# Fitting a helical minibinder to an SRPBCC domain

How can a small helical protein cover a surface that mixes oily side chains with charged and polar ones? It must shelter the hydrophobic groups while offering partners to any polar groups it takes away from water. That is the problem at this site on an SRPBCC domain-containing protein from Bacteroidota. Every structure and binding outcome here comes from prediction, and nothing was measured.

The target sequence: MQQENYTATLLVDKTPEEVYNAINNVTGWWSTDFKGASQNAGDEFEVRFGDVHYSRHQLMETAPNQKVVWLVTDSQLNFLKDKTEWNGTINSFEIIPQAGKTQVLFTHHGLTPQIECFNSCTKGWNFYIDSLQQLITTGKGQPNQL

The starting binder, 68 residues long: QTAEEYLAMVEVMYRAMRPMAEDMLRKARKLRGGDRDLRSQLERDTMRFAYYADIFVNLVKLYLDALQ

Predicted starting complex, target first:
């Protein structure tokens, strides 16, 4: 059965540990307007992109160097009609060793072509997953600073 | 959300997008064959600008709806 969820894949010449730490360094690649903690299962954090995006996340599963899972527990996407559309959706990062490199498989479960933000949010994730790759490979991402 | 709130968000997006577009143009004018770093920077800038433009358009639509 084919998944309709947004996915992105990275392959980087860094260790699973370096990748894991970069993913958890949310202010380094996603948004500098950040409150909370994003290191351990049960941690909660929230991010803002000016007044156009707010989301709150709980880390549901962290398997060190292997997997990070965020449950979206609240959201206000002010550029949408359905402003809470992210509520209850899940972001997962799977970290997979690959012959001396490391693969990251990112999935936003619930971000499918049928929901209002798919086109906009796909563009956003395309940019920020590339930002994550830059953080991993160079030490400097391009987080939002609105 | 009021029409005033949507318009304020549109203005924020515009103020972010304007210097982004100027910098992209400057990079485009400097770009020469073989400069892979500058090319990559411009490609990333384009992705970010397209995302911001989509947000901008959606906010304007919501502003128009709120005026009715």

In the starting model, the binder's second helix runs past target Phe127, Lys123 and Ser120 to a loop containing Phe79. Its first helix meets target Val52, Asn78 and Lys83. Each mutant carries one replacement and is compared with the reference, the best design so far, which is initially the starting binder.

## Positions 40 and 62 of the second helix

What happens with alanine in place of the binder's Ser40? The replacement is predicted to be advantageous, and this mutant becomes the reference. Neither side chain touches the target consistently, so contacts do not explain the gain. Alanine favors helices more than serine does, and it may steady the binder's own fold.

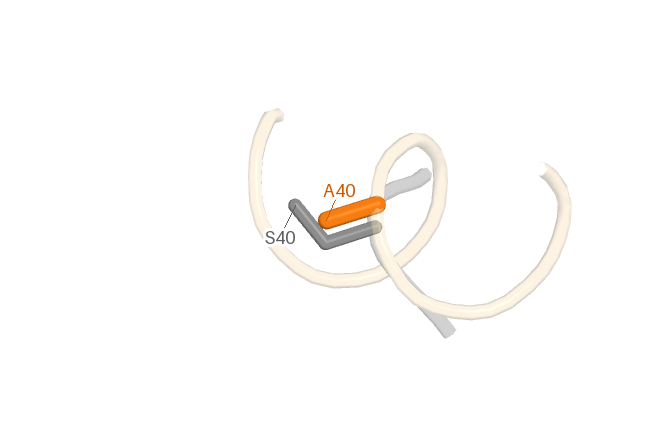
Alanine in place of Ser40, with the old side chain gray and the new one orange; target residues, blue in these close-ups, are too distant to appear. Dashes in these pictures mark polar contacts in a single prediction; some don't hold up in repeat predictions, and the text doesn't count them.

How does the binder fare with methionine in place of Leu62? The modelled interface deteriorates, so leucine stays. Leucine rests against target Phe79, Leu80 and Lys81, whereas methionine loses Phe79. The binder's Gln1 also gives up its hydrogen bond to target Asn78. A longer, more flexible side chain may settle less well against this loop.

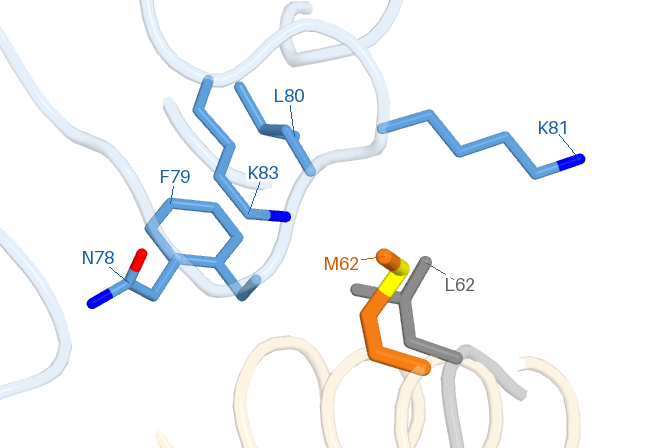
Methionine in place of Leu62, beside target Asn78, Phe79, Leu80, Lys81 and Lys83.

And phenylalanine in place of Leu62? This mutant underperforms badly in silico and is dropped. The ring reaches the same target residues as leucine, but farther along the helix the binder's Tyr51 loses touch with target Tyr128. Perhaps accommodating a bulky ring at one end disturbs the seating of the rest.

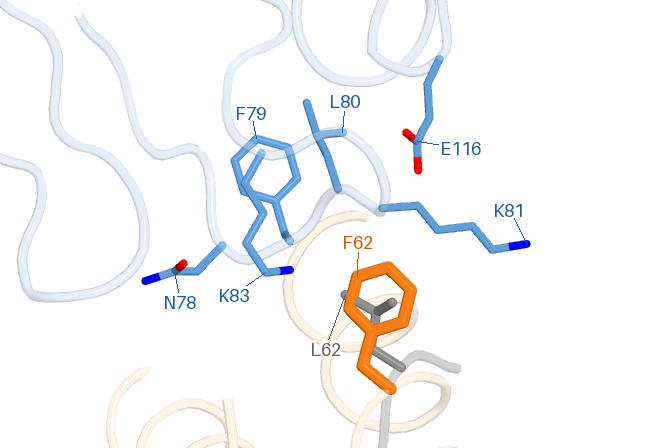
Phenylalanine in place of Leu62, with the target's Asn78 to Lys81 stretch, Lys83 and Glu116.

What about serine in place of Leu62? It is predicted to be tolerated, with no gain that would change the reference. Serine abandons leucine's packing and only grazes target Asn78, while the binder's Met13 gains contact with target Val52. Taken together, these variants suggest that leucine's contacts are dispensable, and that extra length or bulk costs more than an empty space.

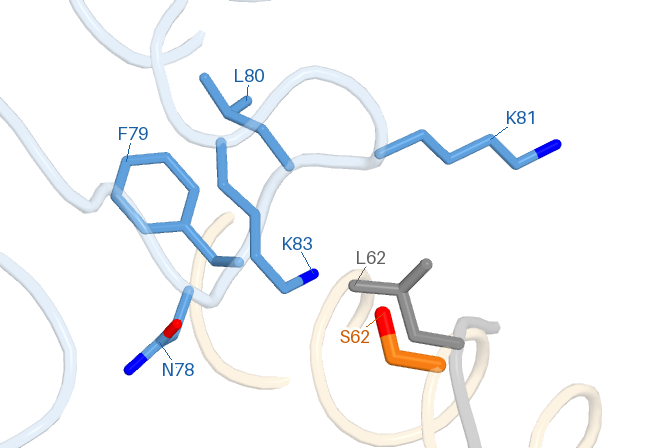
Serine in place of Leu62, near target Asn78, Phe79, Leu80, Lys81 and Lys83.

## Along the face of the second helix

What does histidine in place of Ile55 do, midway along this face? By the model, the mutant is much less likely to bind, and isoleucine remains. Both side chains lie against target Val52 and Phe79, but with histidine the binder's Leu62 loses target Leu80 and Lys81. A flat, polar ring is probably a poor match for these hydrophobic neighbors, even though it still touches them.

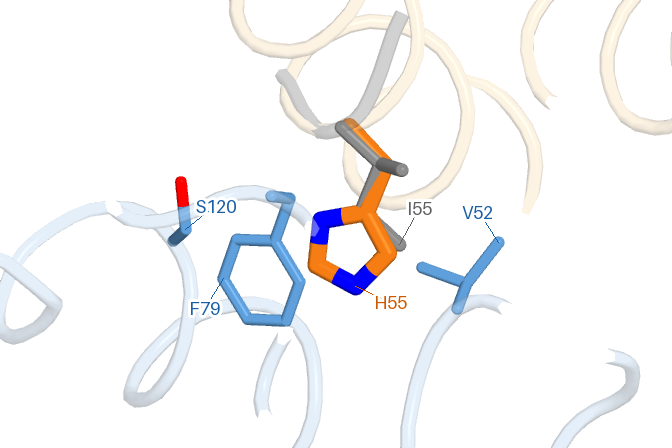
Histidine in place of Ile55, with target Val52, Phe79 and Ser120.

Next door, what follows from glutamate in place of Asp54? The replacement is predicted to be severely damaging and is not kept. Aspartate hydrogen-bonds to target Ser120 and forms a salt bridge with target Lys123. With glutamate the binder adopts a different pose, in which the new side chain merely brushes target Asn144. The charge is unchanged, so the added methylene may put the carboxylate out of register with its partners.

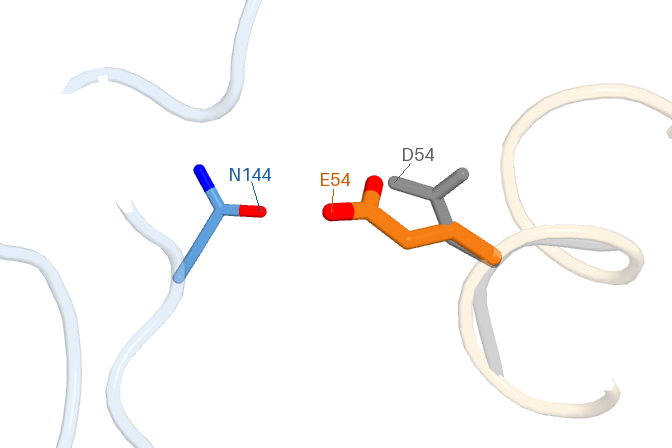
Glutamate in place of Asp54, near target Asn144, with the reference binder overlaid on the mutant's pose.

How does glutamate in place of Asp65, near the end of the helix, turn out? The modelled interface deteriorates sharply, so aspartate stays here too. It makes only glancing contact with target Lys81, and glutamate has no regular partner. Elsewhere, the binder's Met47 loses target Asn126 and its Tyr51 loses target Tyr128. The small local change does not readily explain so large an effect.

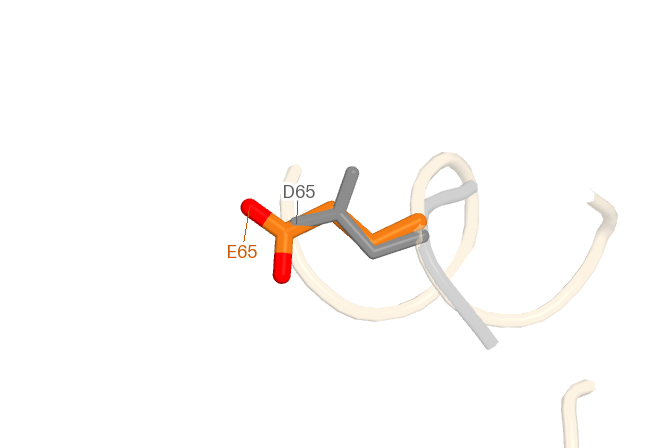
Glutamate in place of Asp65, with the reference binder overlaid on the mutant's pose and no target residue near enough to draw.

What comes of glutamine in place of Arg48? This mutant falls far short of the reference in silico and is set aside. Arginine lies against target Phe127, where its long chain and flat, charged tip suit an aromatic ring. Glutamine instead hydrogen-bonds to target Asn5 in a shifted pose, and the binder's Tyr52 loses its hydrogen bond to target Asn144. Arginine may therefore help hold the helix in position.

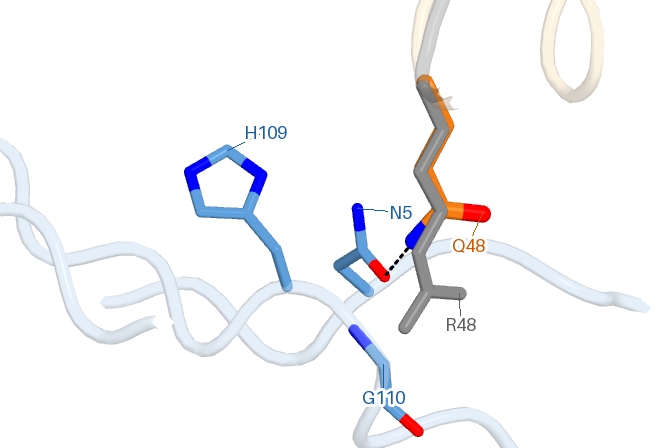
Glutamine in place of Arg48, near target Asn5, His109 and Gly110, with the reference binder overlaid on the mutant's pose.

What is the effect of tyrosine in place of Leu59? The model finds binding about as likely as before, and the reference stands. Tyrosine keeps leucine's contact with target Phe79 and extends to target Asn78. Meanwhile, the binder's Met9 loses its packing on that asparagine, and its Gln1 loses a hydrogen bond to it. There seems to be room for a ring, with gains and losses roughly cancelling.

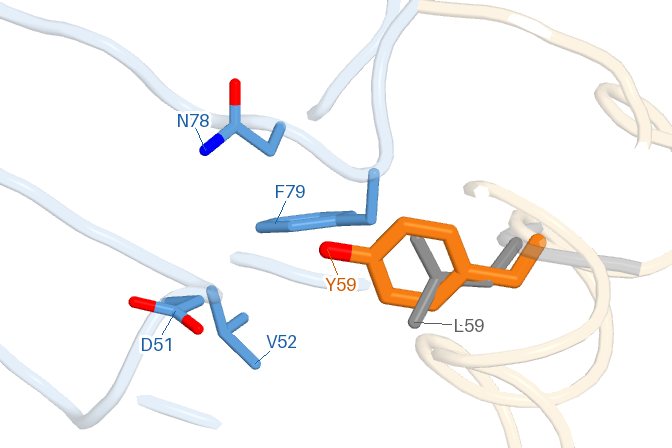
Tyrosine in place of Leu59, beside target Asp51, Val52, Asn78 and Phe79.

How about leucine in place of Tyr52? The prediction is that it is highly damaging, so tyrosine is retained. Tyrosine hydrogen-bonds to target Asn144 and leans on target Leu146. Leucine is shorter, has no hydroxyl, and ends up against target Lys123 in a different binding pose. Both reach and hydrogen bonding may matter, but this mutant cannot separate them.

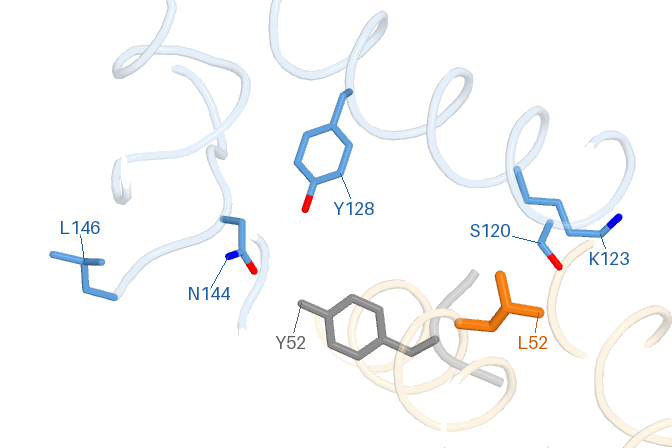
Leucine in place of Tyr52, with target Ser120, Lys123, Tyr128, Asn144 and Leu146.

What results from phenylalanine in place of Asn58? The modelled interface holds about level, and asparagine is kept. Both side chains touch target Phe79, and the ring adds target Leu80. However, the binder's Tyr51 loses target Tyr128 and its Leu62 loses target Lys81. The extra hydrophobic contact may be offset by looser packing elsewhere.

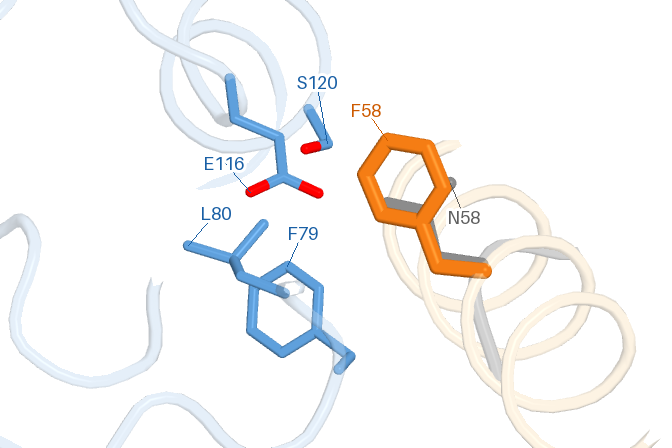
Phenylalanine in place of Asn58, among target Phe79, Leu80, Glu116 and Ser120.

## Positions across both helices

On the first helix, what happens with glutamate in place of Arg18? The mutant outperforms the reference in silico and takes over, carrying Ala40 with it. Neither residue has a lasting target contact, although the binder's Met9 gains packing against target Asp51. Reversing the charge might alter the binder's internal or long-range electrostatics, but the contacts leave the cause open.

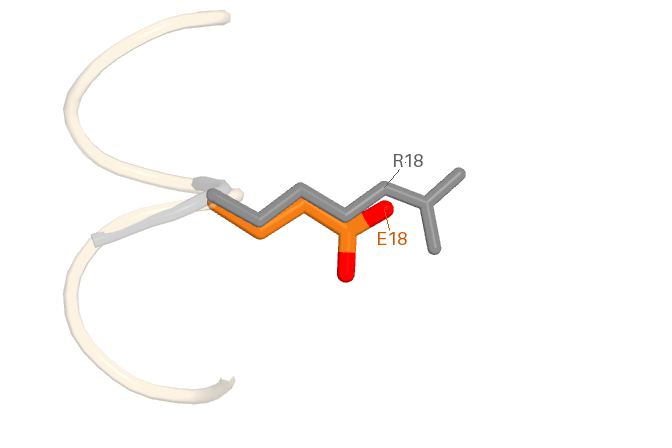
Glutamate in place of Arg18, with no target residue close enough to show.

Back on the second helix, what does asparagine in place of Asp54 bring? This mutant is less likely to bind, by the model, and is discarded. Aspartate's links to target Ser120 and Lys123 disappear as the binder takes another pose, with asparagine hydrogen-bonding to target Asn144 and touching target Leu146. Glutamate preserved the charge and asparagine preserves the size, yet both lose the pose. The position appears to need a side chain that is both short and acidic.

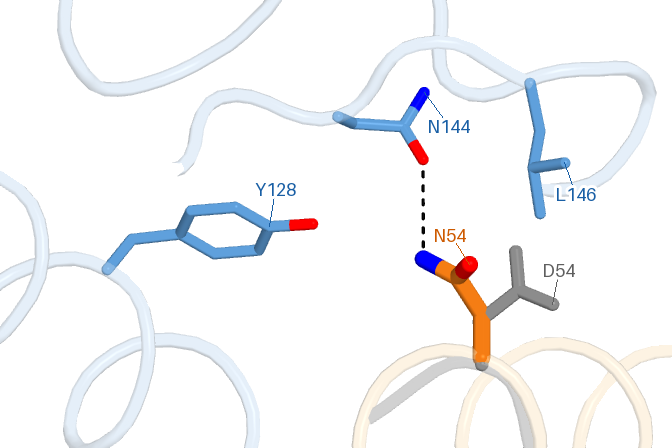
Asparagine in place of Asp54, near target Tyr128, Asn144 and Leu146, with the reference binder overlaid on the mutant's pose.

How does leucine in place of Tyr6, early in the first helix, compare? It is predicted to be tolerated but offers no advantage, so the reference is unchanged. Tyrosine's hydrogen bond to target Lys83 is lost, and leucine only skims target Asn78. The binder's Gln1 now hydrogen-bonds to that lysine, which may compensate.

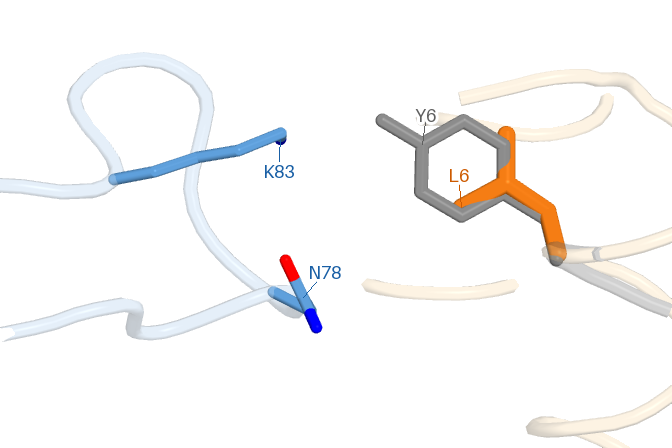
Leucine in place of Tyr6, beside target Asn78 and Lys83.

What of leucine in place of Ala50, on the second helix? The mutant performs much like the reference in silico and is not adopted. Either side chain makes only marginal contact with target Lys123, so the added bulk apparently finds little to cover.

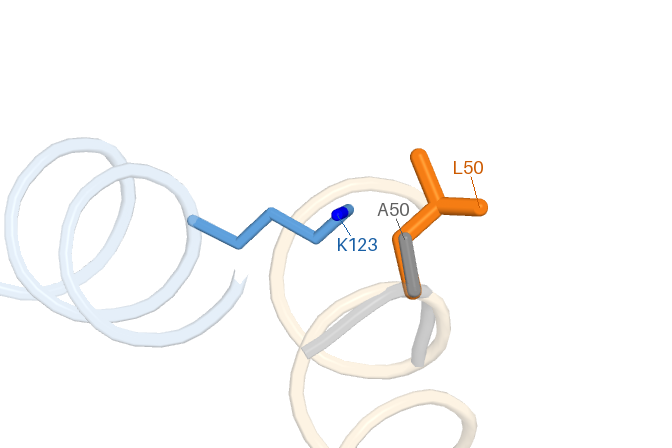
Leucine in place of Ala50, next to target Lys123.

And tyrosine in place of Phe56, on the same helix? The replacement is predicted to be neutral, and phenylalanine stays. Neither ring engages the target consistently, and the added hydroxyl finds no steady partner there.

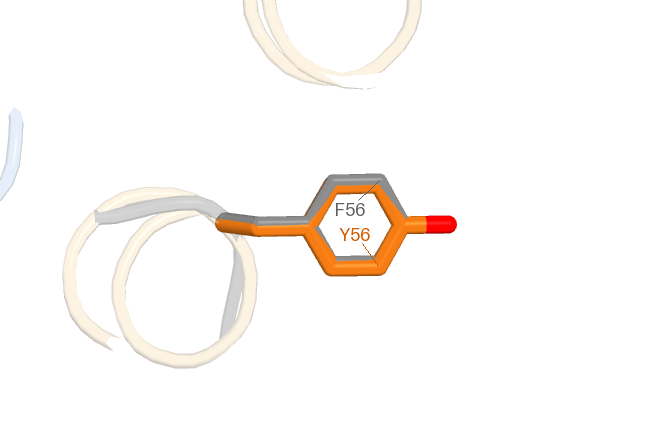
Tyrosine in place of Phe56, with no target residue within drawing range.

## What this target wants from a binder

The best design overall combines alanine in place of Ser40 with glutamate in place of Arg18. By the model, it is much more likely to bind than the starting binder, and its interface is predicted with confidence.

Its sequence: QTAEEYLAMVEVMYRAMEPMAEDMLRKARKLRGGDRDLRAQLERDTMRFAYYADIFVNLVKLYLDALQ

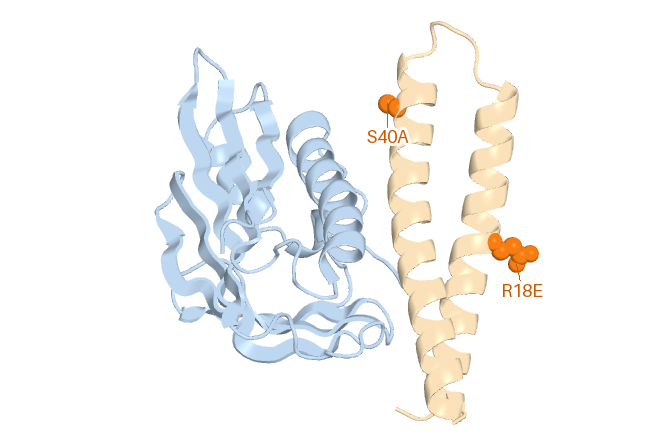
The final complex, with the target pale blue, the binder pale orange, and the changed side chains, Glu18 and Ala40, as orange spheres.

The predictions favor preserving the middle of the binder's second helix. That means a short acid at 54 for target Ser120 and Lys123, and a branched hydrophobic side chain at 55 for target Val52 and Phe79. It also means tyrosine at 52 for target Asn144 and Leu146, and arginine at 48 against target Phe127. The binder's Met9, Met13, Arg44, Met47 and Tyr51 also line the modelled interface, but their importance is untested.

The model allows some latitude at binder positions 6, 50, 56, 58 and 59, and accepts either leucine or serine at 62. It disfavors methionine or phenylalanine at 62, histidine at 55, a longer or neutral substitute for Asp54, and glutamate at 65, as well as the shorter side chains tried at 48 and 52. What it favors is keeping the central contacts intact while tuning positions away from the target, with alanine at 40 and glutamate at 18.